User: What is the target, and where does the binder sit on it?

Expert: It is a PIN domain nuclease from Lentisphaerota, possibly one domain of a larger protein. The site spans helices and nearby loops, mixing charged, polar and hydrophobic side chains.

User: The binder is a 112-residue nanobody, and numbering runs sequentially along each chain.

Target: MILLDTCALLWLDSNRELFSIETLDLLNRYSDALAVSPVTFMEIGIKAKKGRLELPIAFDKWTDEICSQYSLTILPVTKSIAVYTAELPEIHRDPFDRIIIATAAINNMKIVTADKIFTEYKNIKVIW

Starting nanobody: EVQLVESGGGLVQAGGSLRLSCVASGITIINQKLAWYRQPPGNERDWVATINGDKTTYADSVKGRFTVSRDNAKNTLYLQMNSLEPEDTATYYCWDGQKNIWGQGTLVTVSS

How do they meet?

Expert: Every structure and outcome here is computed, and none has been tested experimentally. The binder's framework residues Y37, R45, W47 and W102, with W95 of CDR3, cover the target's P56, I57, E65 and S68. The binder's K33 and D46 form salt bridges with the target's D13 and K61, respectively. CDR2 rests on the target's Q69, and the binder's N100 hydrogen-bonds to the target's E54.

User: Each design edits the best design so far and is compared with it. What does N31L do in CDR1?

Expert: It comes out far behind in the prediction, with no reliable placement on the target. The binder's N31 has no stable contact to lose, so the contacts don't explain this.

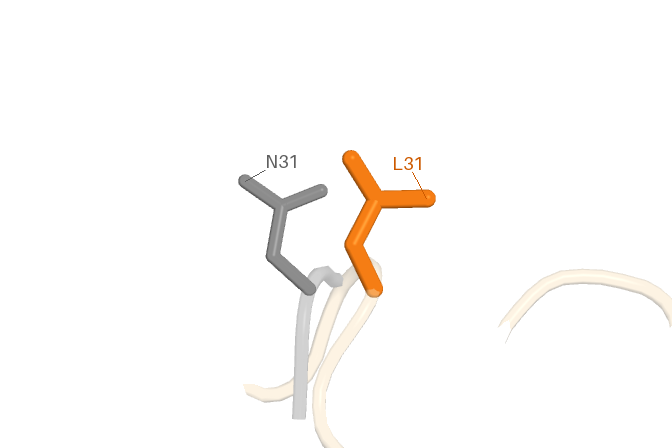
N31L overlaid on the earlier pose, with no target residue near enough to draw; close-ups show old side chains gray, new ones orange and target residues blue. In every panel, a dashed line is a polar contact in that particular model; the discussion ignores those that don't recur across predictions.

User: What about N100D in CDR3?

Expert: This design also comes out far behind, and its pose is uncertain. Asparagine can donate a hydrogen bond to the target's E54, whereas aspartate cannot, and its negative charge probably repels that glutamate.

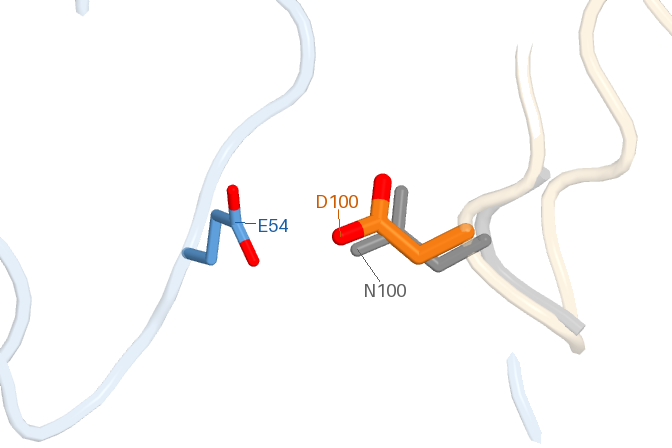
N100D overlaid on the earlier pose, with the target's E54.

User: And N52L+T57N+Q98H, across CDR2 and CDR3?

Expert: Together they come out ahead in the prediction and become the best design so far. The binder's N52 only grazes the target, while L52 packs against the long side chain of the target's R16. The binder's N57 keeps threonine's packing on the target's Q69 and adds hydrogen bonds to S68, including its backbone. The binder's H98 replaces faint contacts with a hydrogen bond to the target's E17. Elsewhere, the binder's K33 gains a salt bridge to the target's E65. No single edit can take the credit.

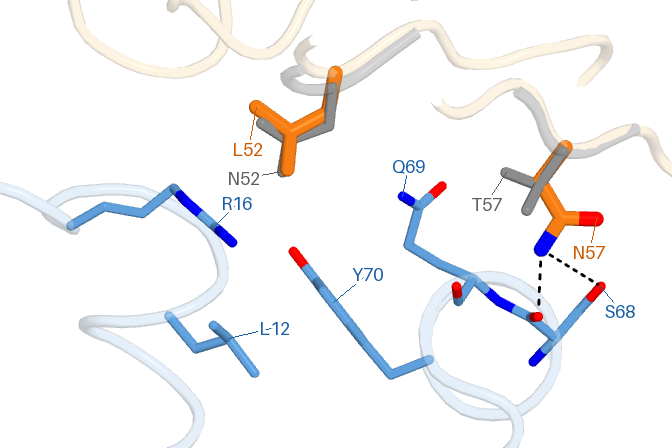
N52L and T57N with the target's L12, R16, S68, Q69 and Y70.

User: From there, how does N31L+L52R+N57T fare?

Expert: It comes out far behind, without a dependable pose. Arginine puts a positive charge where leucine packed on the target's R16, and threonine removes the amide at the target's S68. Either could hurt, but N31L has already done badly alone.

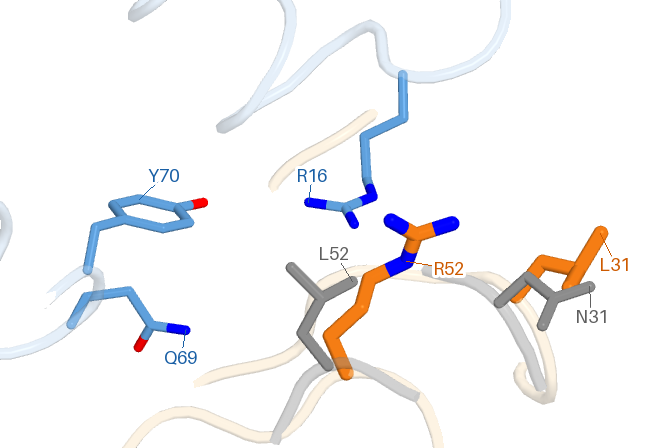
L52R and N31L overlaid on the earlier pose, with the target's R16, Q69 and Y70.

User: What happens with N100W?

Expert: In the prediction it comes out behind. Tryptophan packs against the target's E54 but loses the hydrogen bond, probably a poor trade beside a charged residue. The binder's W95 gains packing on the target's S14, while the binder's E44 loses a salt bridge to the target's K61.

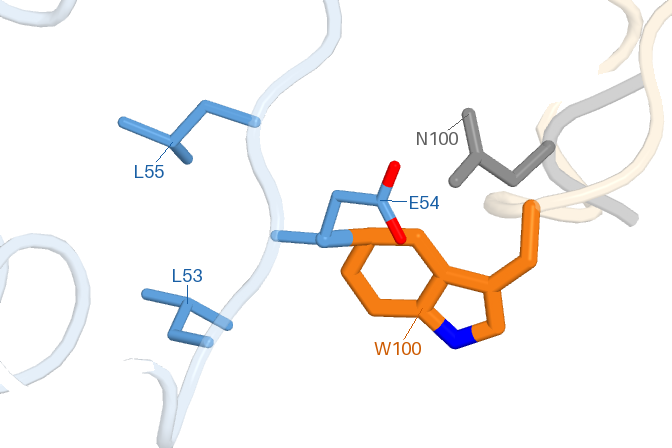
N100W with the target's L53, E54 and L55.

User: What about G53E in CDR2?

Expert: It comes out ahead and is carried forward. Glycine makes no lasting contact, whereas glutamate forms a salt bridge with the target's R16. That likely explains the gain: the binder now meets this arginine with both packing from L52 and an opposite charge.

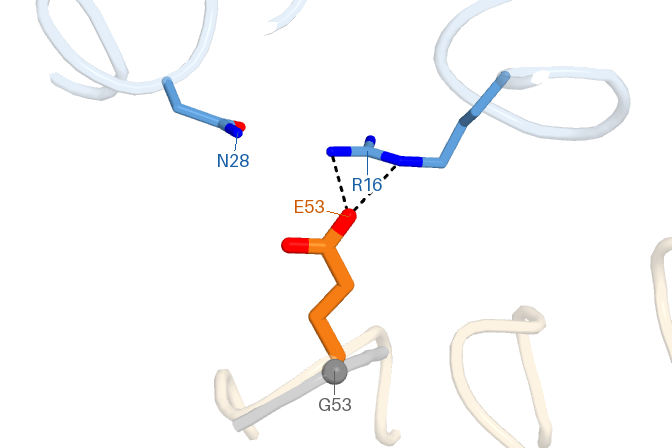
G53E with the target's R16 and N28.

User: How about T50Y+N57Q+W95V?

Expert: The trio comes out far behind in the prediction, which finds no convincing pose. Tyrosine adds bulk at the target's Q69, glutamine lengthens the side chain bonded to the target's S68, and valine removes a broad ring from the target's P56. Each could spoil the fit, and their effects cannot be separated.

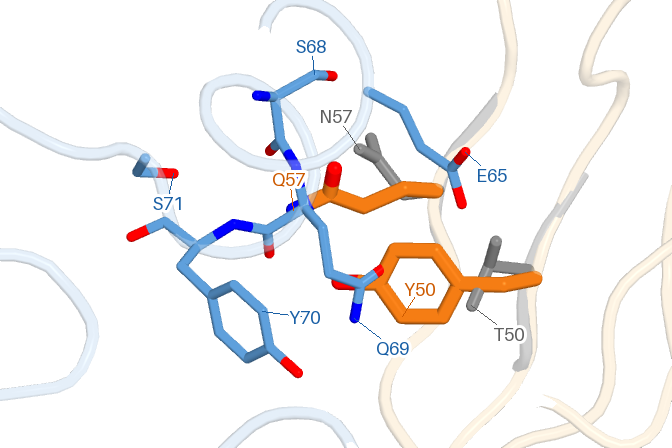
N57Q and T50Y overlaid on the earlier pose, with the target's E65, S68, Q69, Y70 and S71.

User: What does G97S do in CDR3?

Expert: It comes out about level, so glycine stays. Glycine just brushes the target's S14, while serine hydrogen-bonds to the backbone of the target's D13. An extra bond need not help, perhaps because polar groups must give up water to form it.

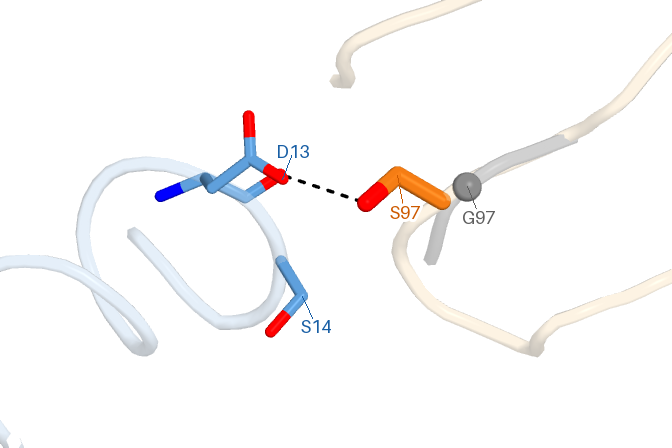
G97S with the target's D13 and S14.

User: And N31L alone, now that the binder carries E53?

Expert: It comes out behind, though less severely than on the starting design. Leucine only skims the target's R16, so it may leave a greasy side chain exposed for little return.

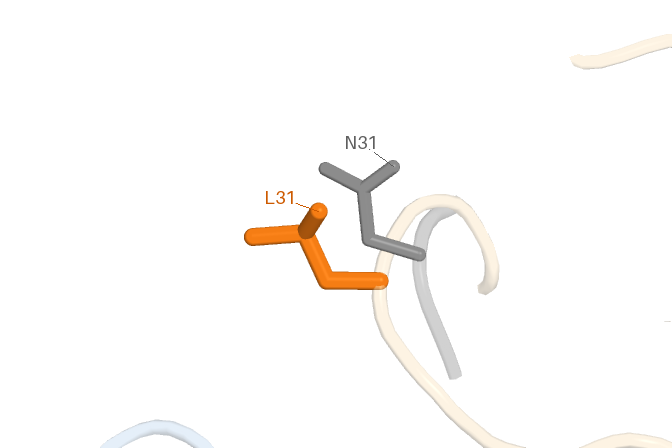
N31L, with no target residue near enough to draw.

User: What about K33H, also in CDR1?

Expert: That comes out far behind, with no trustworthy pose. The binder's lysine packs on the target's D13 and forms salt bridges with both D13 and E65. Histidine is shorter and mostly neutral, so it probably cannot link those acids.

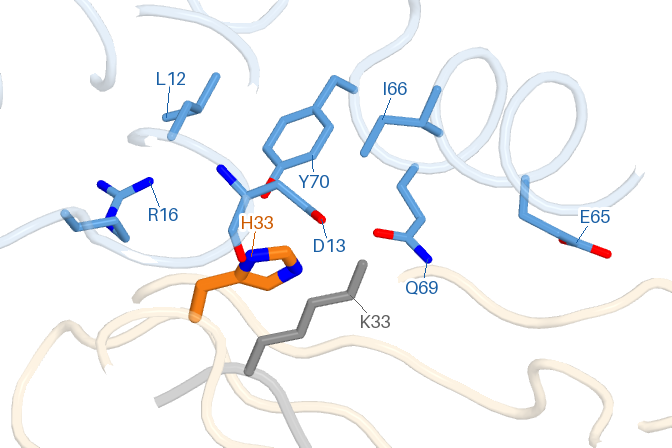
K33H with the target's L12, D13, R16, E65, I66, Q69 and Y70.

User: And K99H in CDR3?

Expert: This one comes out behind in the prediction. Neither side chain keeps a contact with the target, so the interface offers no direct explanation.

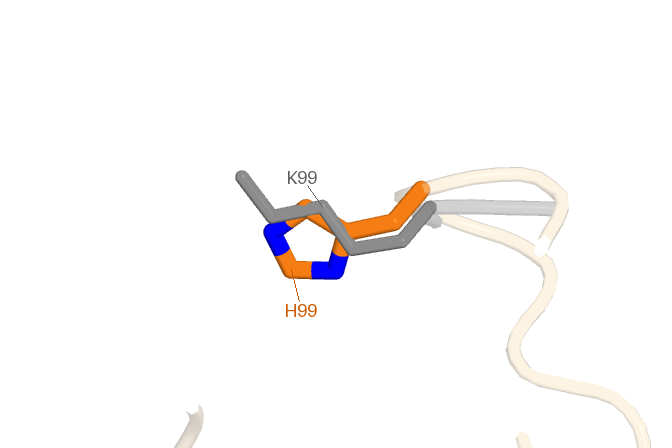
K99H, with no target residue near enough to draw.

User: How does G97T compare?

Expert: It comes out behind. Threonine packs against the target's S14, which glycine scarcely reaches. Since serine is tolerated here, threonine's branch may crowd the site or restrict the loop.

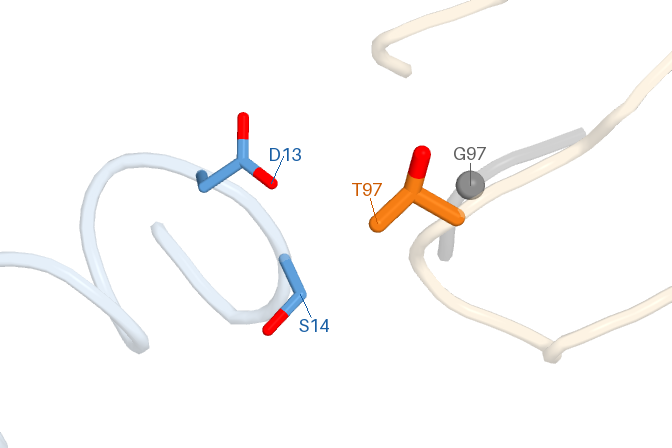
G97T with the target's D13 and S14.

User: What does L52R do by itself?

Expert: Arginine comes out behind leucine in the prediction. It hydrogen-bonds to the backbone of the target's D13 and still packs on R16, but places like charges together and gives up packing on the target's Y70. The binder also loses the salt bridges from its K33 and E53 to the target's E65 and R16, and the bond from its N57 to the target's S68 backbone. Repulsion plausibly unsettles the whole patch.

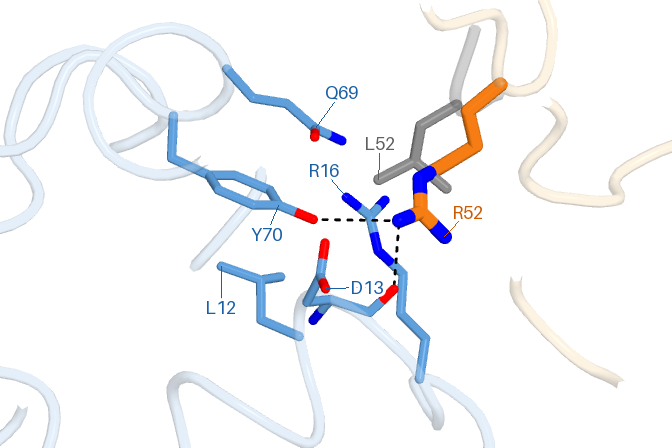
L52R with the target's L12, D13, R16, Q69 and Y70.

User: What happens with K33F?

Expert: It comes out far behind and has no credible pose. Phenylalanine offers packing but no charge for the target's D13 and E65. Taken with histidine, this suggests that the position needs lysine's reach and positive tip.

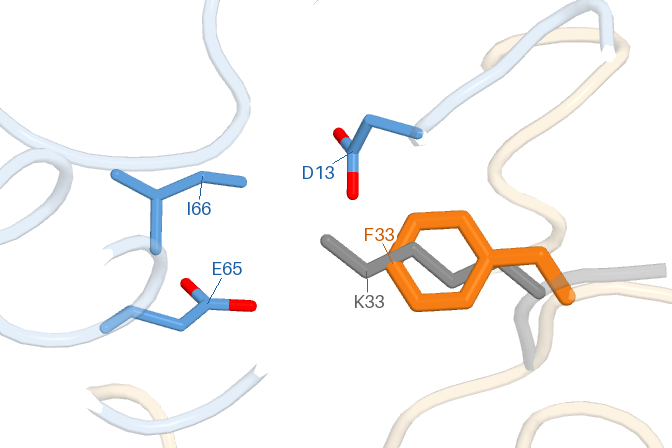
K33F overlaid on the earlier pose, with the target's D13, E65 and I66.

User: And H98N?

Expert: The design comes out behind. Histidine hydrogen-bonds to the target's E17, while the shorter asparagine makes only glancing contact with S14 and E17. The binder's K33 also loses the target's E65, and the binder's L52 leaves the target's Y70, so histidine may help seat the wider interface.

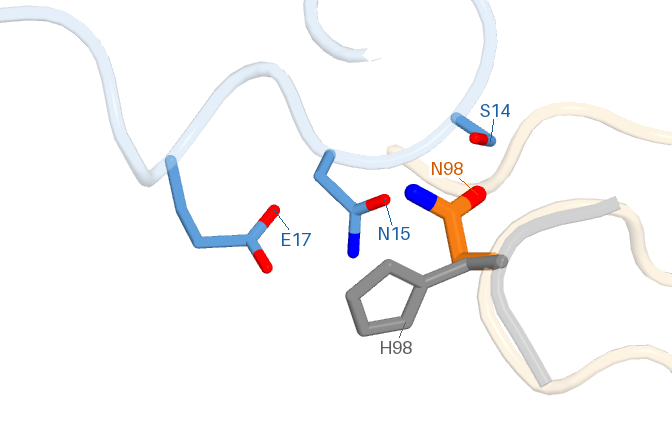
H98N with the target's S14, N15 and E17.

User: What about T50H+N57T+H98Q?

Expert: In the prediction, this combination comes out far behind. The binder's H50 packs on and hydrogen-bonds to the target's E65 and Q69, where threonine only packed on Q69. However, the binder's T57 loses the bonds to the target's S68, and its Q98 loses the bond to the target's E17. The binder's K33 swaps its salt bridge with the target's E65 for a hydrogen bond to Q69, and the binder's L52 loses the target's Y70. The losses seem to outweigh the gains, though no one edit can be blamed.

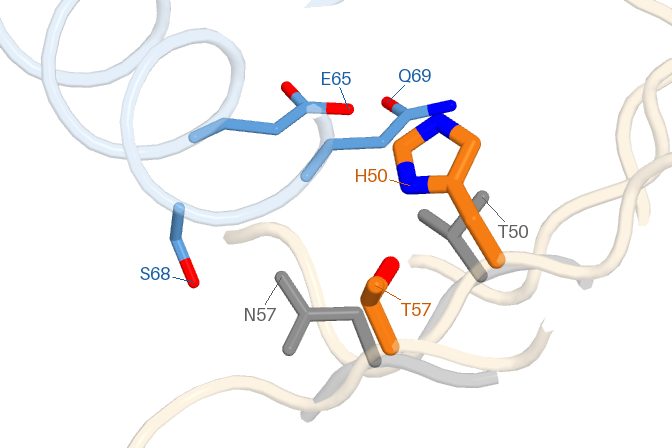
N57T and T50H with the target's E65, S68 and Q69.

User: How does N100K fare?

Expert: Lysine comes out ahead in the prediction, giving a new best design so far. Like asparagine, it hydrogen-bonds to the target's E54, here through the backbone, and it adds packing on that residue. The binder's H98 also gains packing on the target's N15. No salt bridge appears with E54, but a positive hydrogen-bond donor plausibly suits this acidic spot better than aspartate or tryptophan.

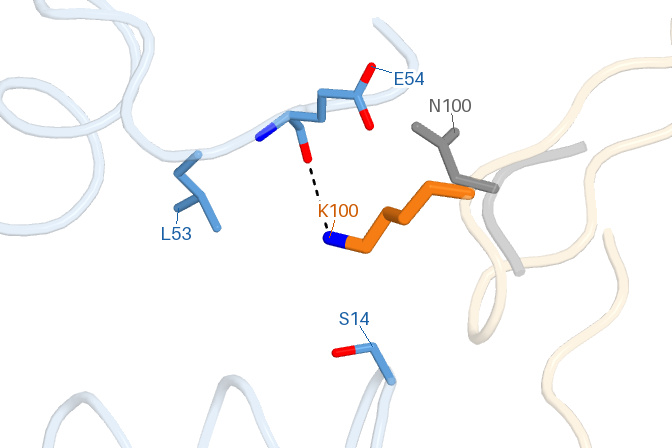
N100K with the target's S14, L53 and E54.

User: And L52Y?

Expert: It comes out behind. Tyrosine packs on the target's D13 and R16 and hydrogen-bonds to R16, but drops leucine's contact with Y70. The binder also loses K33's salt bridge to the target's E65, T50's packing on the target's Q69 and N57's hydrogen bond to the target's S68. Like arginine, it may be too large to let its neighbors settle.

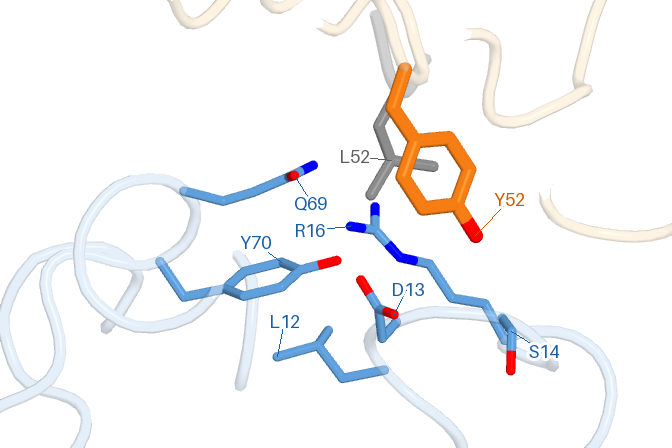
L52Y with the target's L12, D13, S14, R16, Q69 and Y70.

User: Which design is best overall?

Expert: The one carrying N52L+G53E+T57N+Q98H+N100K. It comes out far ahead of the start, with a confidently predicted interface.

Final nanobody: EVQLVESGGGLVQAGGSLRLSCVASGITIINQKLAWYRQPPGNERDWVATILEDKTNYADSVKGRFTVSRDNAKNTLYLQMNSLEPEDTATYYCWDGHKKIWGQGTLVTVSS

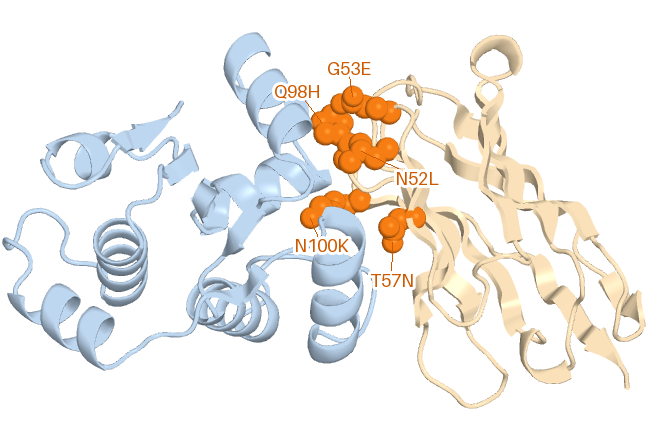
The final complex, with the target pale blue, the binder pale orange and side chains that differ from the start as orange spheres.

User: So what does this target want from a binder?

Expert: The predictions favor a long, positive side chain at binder position 33, linking the target's D13 and E65. Around the target's R16, they favor a compact hydrophobe at binder position 52, also reaching the target's Y70, and an acid at binder position 53. In the binder's CDR3, they favor H98 for the target's E17 and K100 for its E54.

The best design also keeps the binder's T50 and N57 against the target's Q69 and S68. Its aromatic Y37, W47, W95 and W102 cover the target's P56, I57 and E65, and its E44 and D46 pair with the target's K61. None of these is edited alone, so their individual importance is less certain.

On the binder, the predictions argue against rings at 33, arginine or tyrosine at 52, asparagine at 98, and aspartate or tryptophan at 100. Position 97 does best with glycine or serine, and N31 and K99 are better kept despite lacking stable contacts. Above all, the predictions disfavor gaining a local contact at the cost of the surrounding salt bridges and hydrogen bonds.